# Side-chain swaps in an antibody Fv against a three-helix bundle protein

The target is a three-helix bundle dimerization domain-containing protein from the Terrabacteria group.

Target sequence: MTAESTASNHVLMPSSDEIRRLEELPDRLAQRFPAISTWTITTIVHEVHHGFDGRPVREFVPLLVERVAARQLVSAVR

Starting Fv, with VH and VL each numbered sequentially: VH: QITLKESGPTLVKPTQTLTLTCTFSGFSLSASGVAISWIRQPPGKALEWLASISSPDRKFYNPSLKSRLTVTKDTSKNQVVLTMTNMDPVDTATYYCARTRLRAFAYWGQGTLVTVSS VL: DIQMTQSPSSLSTSVGDRVTITCRASQDISKYLAWYQQKPGKAPKLLIYDASSLHSGVASRFSGSGSGTDFTFTISSLQPEDVATYFCQQLMSNPMTFGQGTKLEIK

Predicted complex (target, then binder):
């Protein structure tokens, strides 16, 4: 399974592969942060992902979203 | 401009199933990070969250009501549908749909009052 | 379920006064708390998210503070249009829960 590049587009849209990788993040993060509901983690992942809208290079977006979301979740549980 | 509107019956008899539709505009449910929630408010009482559905297809239910609730979406119609079975007079409330942003409900429909009575 | 307890349940004060409403969570909810304003017959309006962040378009006289279990909502100088019921809400755990509200009136 490979991330789809859309670097040729003027306004880049998330590929189906990007969306599917993002869908896996809440459950994975919930394993690390059991005190926080999956609903809350899902909203954090979505808001972090929203911050990457319009980025031309999308290959690493799911990895970056996971790192930023995890950092926020670490801050939330101390 | 983001708008949401609830539609469905305003009067339901006890034991019947309530079906409410949220029709929205200004965003797409197929986009990553979009969530729609159903919240109700009995007259003079606190708000109660019922269910949420997010892109691509995560569903979340209030555990106290989960056996009675189903939330579904139709992305082609920009609609989210809530079904609540076995209605009772205590379920009389204004029902809202709302778009979730920033771990909060930033955009709300006007609400629809549903009365459950014989 | 996390209970959200607001205080006071009602408040009557004068235009220009400082208004303080508190919300206590039964468990640690970090900063995942929102404040809403609701006028009769209308849907709630989001004022504050993440305990202290002012939502876009909301007047600067509204503010929030707190973390963990104890949260405060403040109107620095009450205006006539601020007559409403105010609710807190936690988004830390499922189910999301709301406070029972504080009805604010003008003397």

Every structure and binding outcome here comes from computation rather than experiment.

## Trial 1: VH S32F

VH S32, in CDR-H1, only grazes target I19 and H49. Basically, S32F pushes predicted binding sharply upward.

The phenylalanine settles against target I19, L22, H46 and H49. Its ring probably covers a patch of aliphatic and histidine side chains that serine is too short to fill. This variant becomes the template, the best design so far and the base for the next swap.

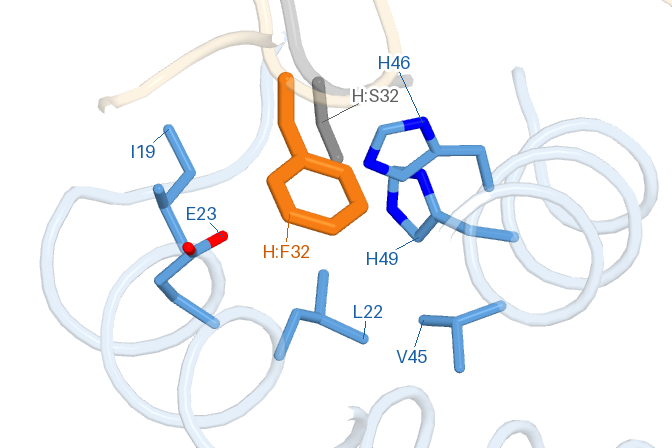
VH S32F beside target I19, L22, E23, V45, H46 and H49, with the old side chain gray, the new one orange and target residues blue. Throughout, dashed lines are the polar contacts of just the one model drawn; the discussion ignores those that don't recur across predictions.

## Trial 2: VH S52H

VH S52, in CDR-H2, rests against target W39. When S52H is applied, predicted binding persists essentially unchanged.

Histidine keeps the tryptophan contact, while VH A35 loses W39 and VH R58 reaches target T42. A larger polar side chain seems to fit without adding much, and the template keeps its serine.

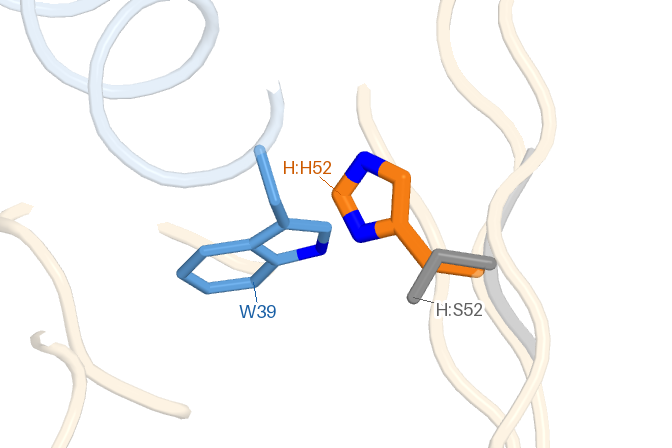
VH S52H beside target W39.

## Trial 3: VL N94S and M96L

In CDR-L3, VL N94 brushes target S37 and VL M96 lies against target W39. The paired change is predicted to hurt binding.

VL L96 still meets W39, and VL S94 now skims it. Farther away, VH F32 loses target I19, L22 and H46, so a shift in the pose may be the cost. This trial cannot separate the swaps, and neither is kept.

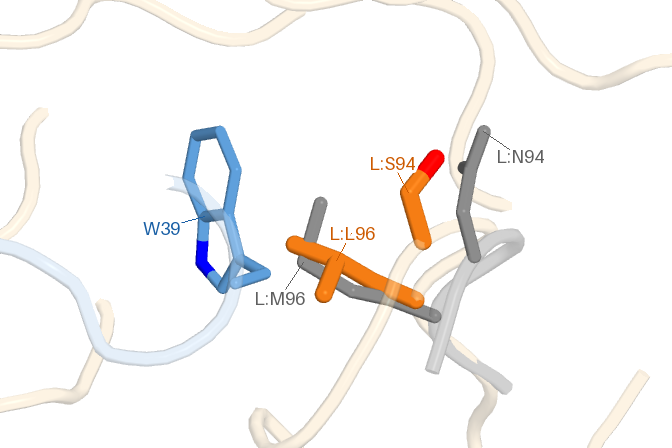
VL N94S and M96L with target W39, the old binder laid onto the new pose.

## Trial 4: VH S52V

Valine replaces the serine that adjoins target W39. For this swap, the computed consequence is that binding worsens.

Valine also touches W39, and VH F32 gains target V45, so lost contacts do not explain the decline. Since the larger histidine is tolerated, the trouble may be valine's lack of polarity or its branching close to the backbone. Serine stays.

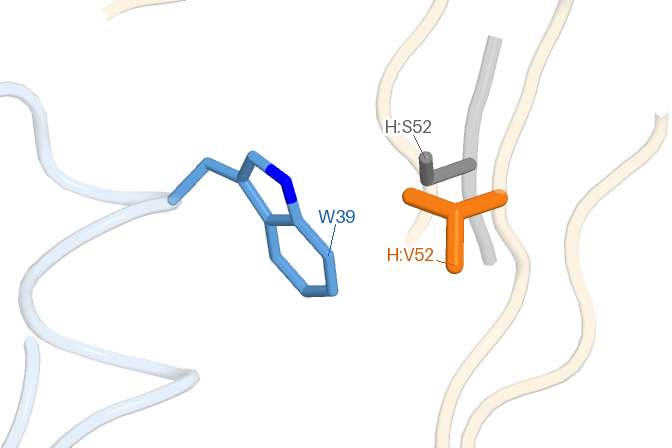
VH S52V next to target W39.

## Trial 5: VH R101Y

VH R101, in CDR-H3, lies along target E47 and H50 and forms a salt bridge with E47. The predicted outcome of R101Y is a loss of binding.

Tyrosine finds no lasting partner, and the neighboring backbone hydrogen bond from VH L102 to E47 disappears. VH F32 also trades target I19 and H49 for E23 and V45. The arginine's positive charge probably secures this loop to the glutamate, and the template retains it.

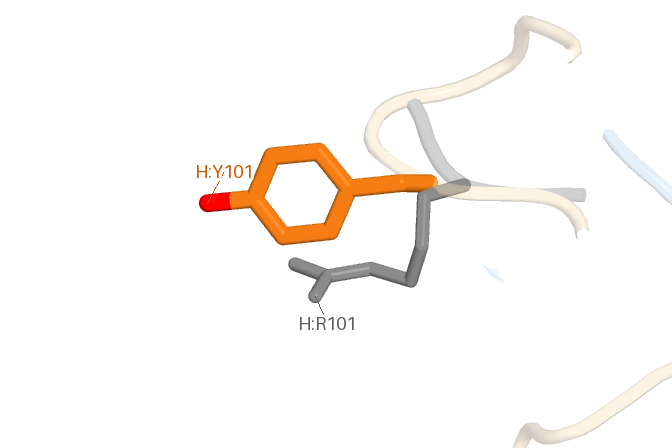
VH R101Y, with the old binder laid onto the new pose and no target residue near enough to draw.

## Trial 6: VH L102Y

VH L102 hydrogen-bonds to target E47 through its backbone. If you make L102Y in this binder, modelled binding stays put.

The bond survives, as one might expect of a main-chain interaction. Elsewhere, gains such as VH R103 reaching target W39 may offset losses such as VL L91 releasing target W39 and T40. The swap is not carried forward.

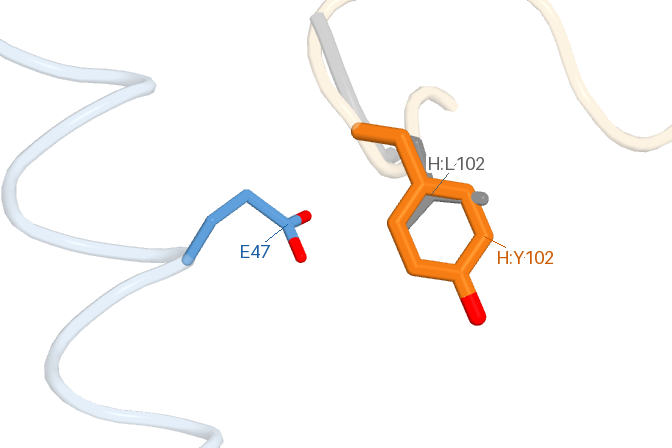
VH L102Y beside target E47.

## Trial 7: VL L91T

VL L91, in CDR-L3, leans on target W39, and its backbone hydrogen-bonds to target T40. Basically, L91T pushes predicted binding downward.

Threonine preserves the bond but gives up the tryptophan contact. The shorter, more polar side chain probably cannot cover the indole ring as leucine does. The template is unchanged.

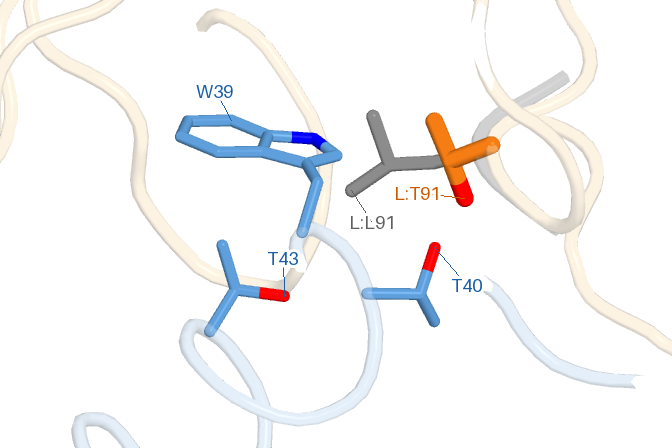
VL L91T with target W39, T40 and T43.

## Trial 8: VH S55M

VH S55, in CDR-H2, makes only glancing contact with target E23 and H46. When S55M is applied, binding is expected to remain about the same.

Methionine merely skims H46, although neighboring VH S54 gains a hydrogen bond to that histidine. The longer chain apparently finds no pocket to fill, and it is not adopted.

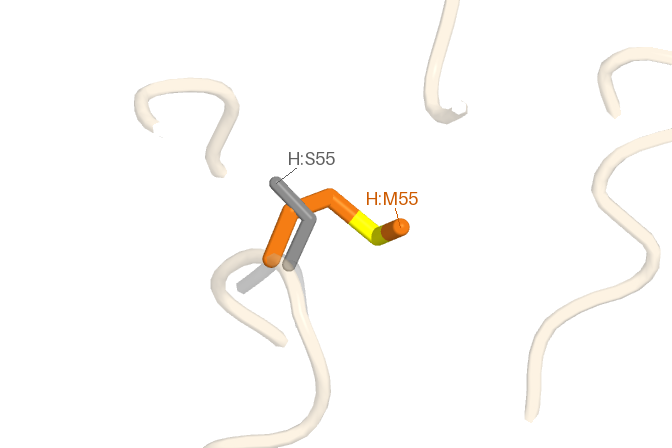
VH S55M, with no target residue close enough to draw.

## Trial 9: VH S52I and VL S93I

VH S52 contacts target W39, while VL S93, in CDR-L3, lightly brushes target S37 and T40. The double change hurts computed binding.

VH I52 sits against W39, and VL I93 only grazes target A35 and S37. VH F32 exchanges target I19 for V45, and VH R101 loses its salt bridge to target E47. Isoleucine is branched and nonpolar like the valine tried at VH 52, which suggests a shared cause, but the VL swap may contribute. Both are dropped.

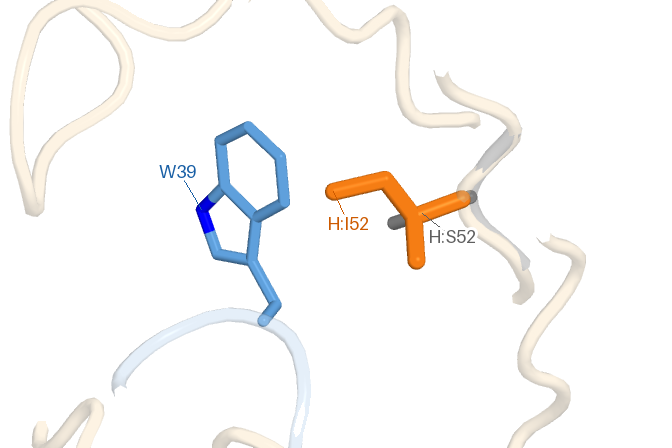
VH S52I beside target W39, with the old binder laid onto the new pose.

## Trial 10: VH S37G

VH S37 lies just within reach of target W39. The predicted outcome of S37G is no real change in binding.

Glycine makes no persistent contact. VH F105 gains W39 as VL L91 loses it, perhaps an even exchange. The serine side chain seems to contribute little, though it stays in the template.

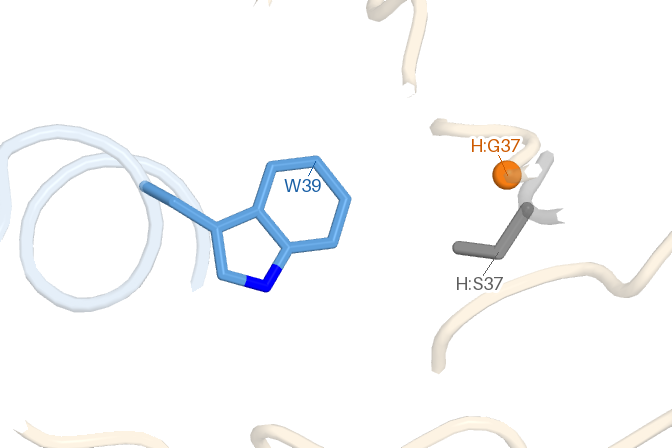
VH S37G near target W39.

## Trial 11: VH R103I

VH R103, in CDR-H3, has only marginal contact with target T43, I44 and E47. If you make R103I, predicted binding goes up by a wide margin.

Isoleucine nestles against T43 and I44, whose methyl groups probably suit a compact hydrocarbon better than a long, charged chain. Around target W39, VH S52 switches from simple contact to a hydrogen bond, VH F105 joins and VH A35 drops away. VL M92 also reaches target A35. The template now carries VH S32F and R103I.

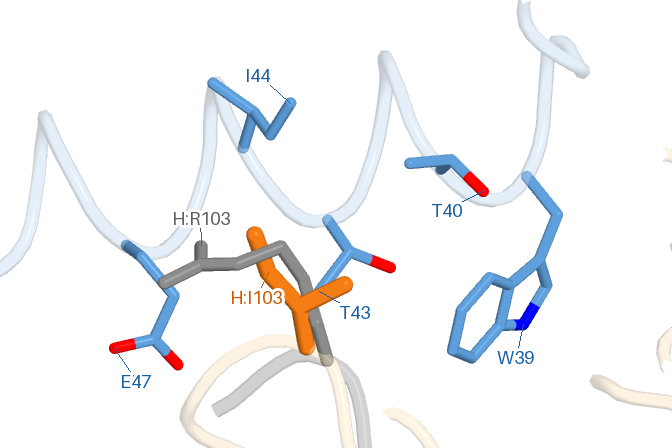
VH R103I among target W39, T40, T43, I44 and E47.

## Trial 12: VH G33S and VL M96L

VH G33, in CDR-H1, skims target H46 and H50, and VL M96 rests on target W39. For this pair, the prediction is that binding holds.

VH S33 remains at the fringe of H46, and VL L96 maintains the W39 contact. This hints that VL N94S was the costly swap in trial 3, although both the template and the accompanying swap differ. Neither change is kept.

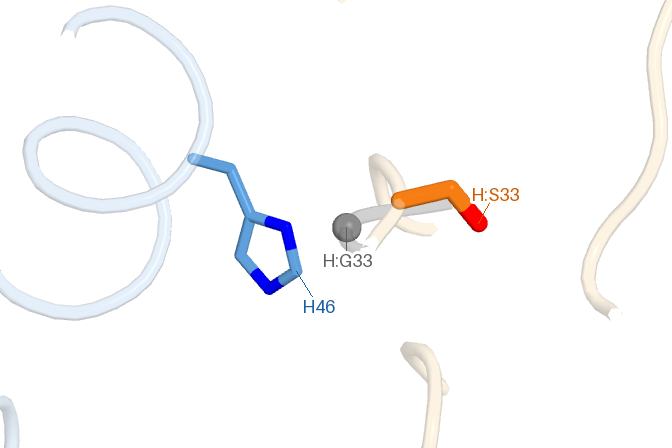
VH G33S beside target H46.

## Trial 13: VL M92D

VL M92, in CDR-L3, lies against target A35 and shares a main-chain hydrogen bond with target S37. Basically, M92D pushes predicted binding steeply downward.

The complex cannot be modelled reliably, so the aspartate's contacts are unknown. One plausible reason for the drop is the cost of burying a negative charge beside target A35 and I36, a nonpolar stretch of loop. Methionine stays.

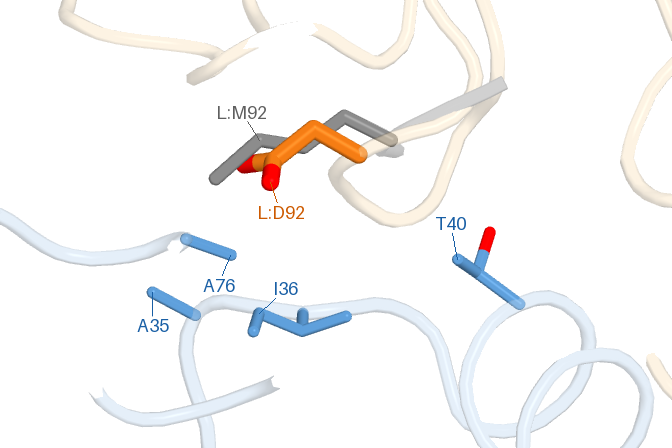
VL M92D with target A35, I36, T40 and A76.

## Trial 14: VH S28L

VH S28, in CDR-H1, has no stable contact with the target. When S28L is applied, modelled binding carries on much as before.

Leucine finds no steady partner either. Added hydrophobic surface presumably helps only where the target offers something to bury it against, and the template stays as it is.

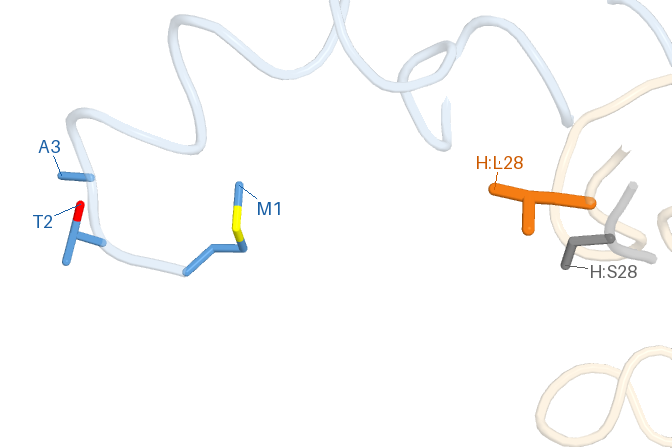
VH S28L with target M1, T2 and A3.

## Trial 15: VL L91Q

VL L91 still meets target W39 with its side chain and target T40 with its backbone. The L91Q change is predicted to hurt binding.

Like threonine, glutamine keeps the backbone bond and loses W39. VH F105 also leaves the tryptophan, VH A35 returns to it, and the VH S52 hydrogen bond lapses into simple contact. With both a short and a long polar replacement scoring lower, leucine's hydrophobicity appears to matter, and it is retained.

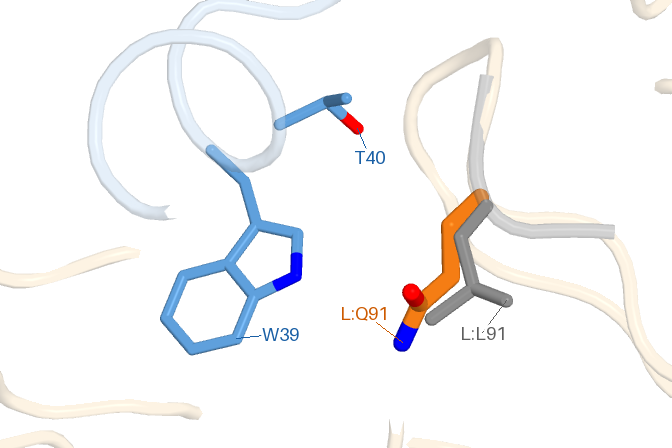
VL L91Q beside target W39 and T40.

## Trial 16: VH S55K and R101L

VH S55 sits at the edge of target E23 and H46, while VH R101 touches target H50 and pairs with E47. The computed outcome of the two swaps is a large loss of binding.

Lysine forms a salt bridge to E23, but leucine has no lasting contact, so the bridge to E47 is gone. Among other shifts, VH R58 loses its packing against E23 and VH S52 its hydrogen bond to target W39. Trial 5 makes the missing arginine the likelier cause, though the lysine is not tested alone. Both swaps are discarded.

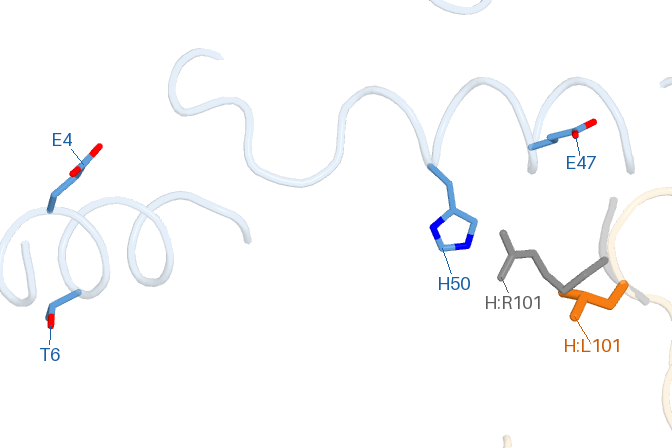
VH R101L with target E4, T6, E47 and H50.

## Trial 17: VH S52V with VH I103 in place

In the current template, VH S52 hydrogen-bonds to target W39. If you make S52V here, predicted binding goes far down.

Valine touches the ring but has no hydroxyl to form the bond. VH F60 also loses target T42, and VL M92 loses target A35. The penalty may exceed that of trial 4 because there is now a hydrogen bond to break. Serine is kept.

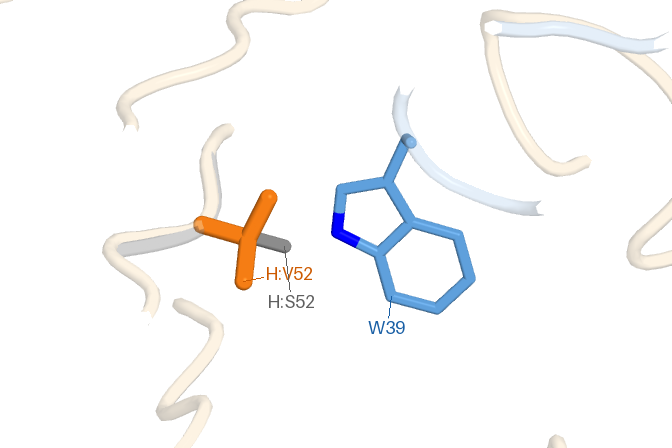
VH S52V against target W39.

## Trial 18: VH S54F and T100V

VH S54, in CDR-H2, scarcely reaches target T42 and H46, and VH T100, in CDR-H3, adjoins target W39. Basically, the pair pushes predicted binding upward.

Phenylalanine spans W39, T42 and H46 along one face of a helix, while valine preserves the W39 contact. The VH G33 backbone gains a hydrogen bond to H46, although VH R58 loses packing against target E23 and VH F60 against T42. The ring probably fills spare space, and valine offers a less polar surface of similar shape, but neither can be credited alone. Both enter the template.

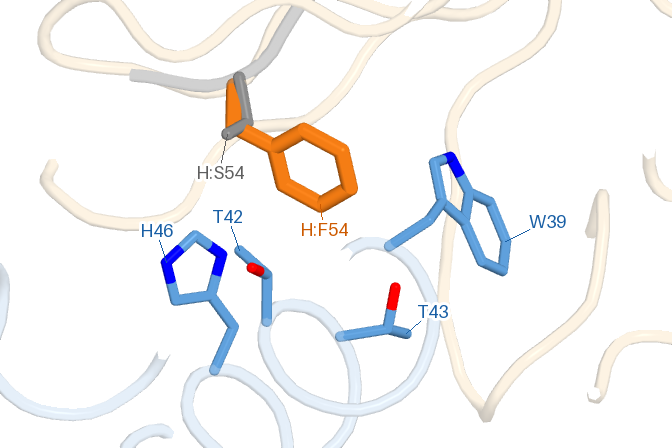
VH S54F with target W39, T42, T43 and H46.

## The best design of the series

The top-ranked Fv carries VH S32F, S54F, T100V and R103I, with VL unchanged. Its interface is modelled with confidence, and its predicted binding is far better than that of the starting design.

Final sequence: VH: QITLKESGPTLVKPTQTLTLTCTFSGFSLSAFGVAISWIRQPPGKALEWLASIFSPDRKFYNPSLKSRLTVTKDTSKNQVVLTMTNMDPVDTATYYCARVRLIAFAYWGQGTLVTVSS VL: DIQMTQSPSSLSTSVGDRVTITCRASQDISKYLAWYQQKPGKAPKLLIYDASSLHSGVASRFSGSGSGTDFTFTISSLQPEDVATYFCQQLMSNPMTFGQGTKLEIK

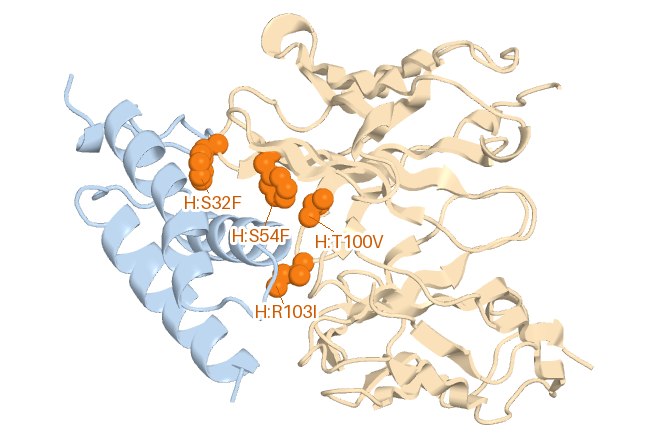
The whole final complex, with the target pale blue, the binder pale orange and side chains that differ from the start as orange spheres.

## What this target wants from a binder

The predictions favor hydrophobic side chains where they can lie against the target's helices. The clearest cases are phenylalanine at VH 32, over target I19, L22, H46 and H49, and isoleucine at VH 103, against target T43 and I44. VH F54 and V100 are favored as a pair. They join VH F60 and F105 and VL L91 and M96 in a nonpolar collar around target W39, the hub of the interface.

The favored polar residues have specific partners. VH 52 suits a serine that hydrogen-bonds to W39, and VH 101 an arginine that pairs with target E47. VH R58, never varied, bridges to target E23 and D27. Backbone hydrogen bonds tie VH 102, where leucine or tyrosine serves, to E47, and VL 91 and 92 to the target's S37 to T40 segment. At VL 92, methionine also covers target A35 and I36.

The predictions disfavor branched nonpolar residues at VH 52, loss of the charge at VH 101, polar replacements at VL 91 and aspartate at VL 92. They offer no reward for extra hydrophobic bulk at VH 28 or 55, where it finds little of the target to cover.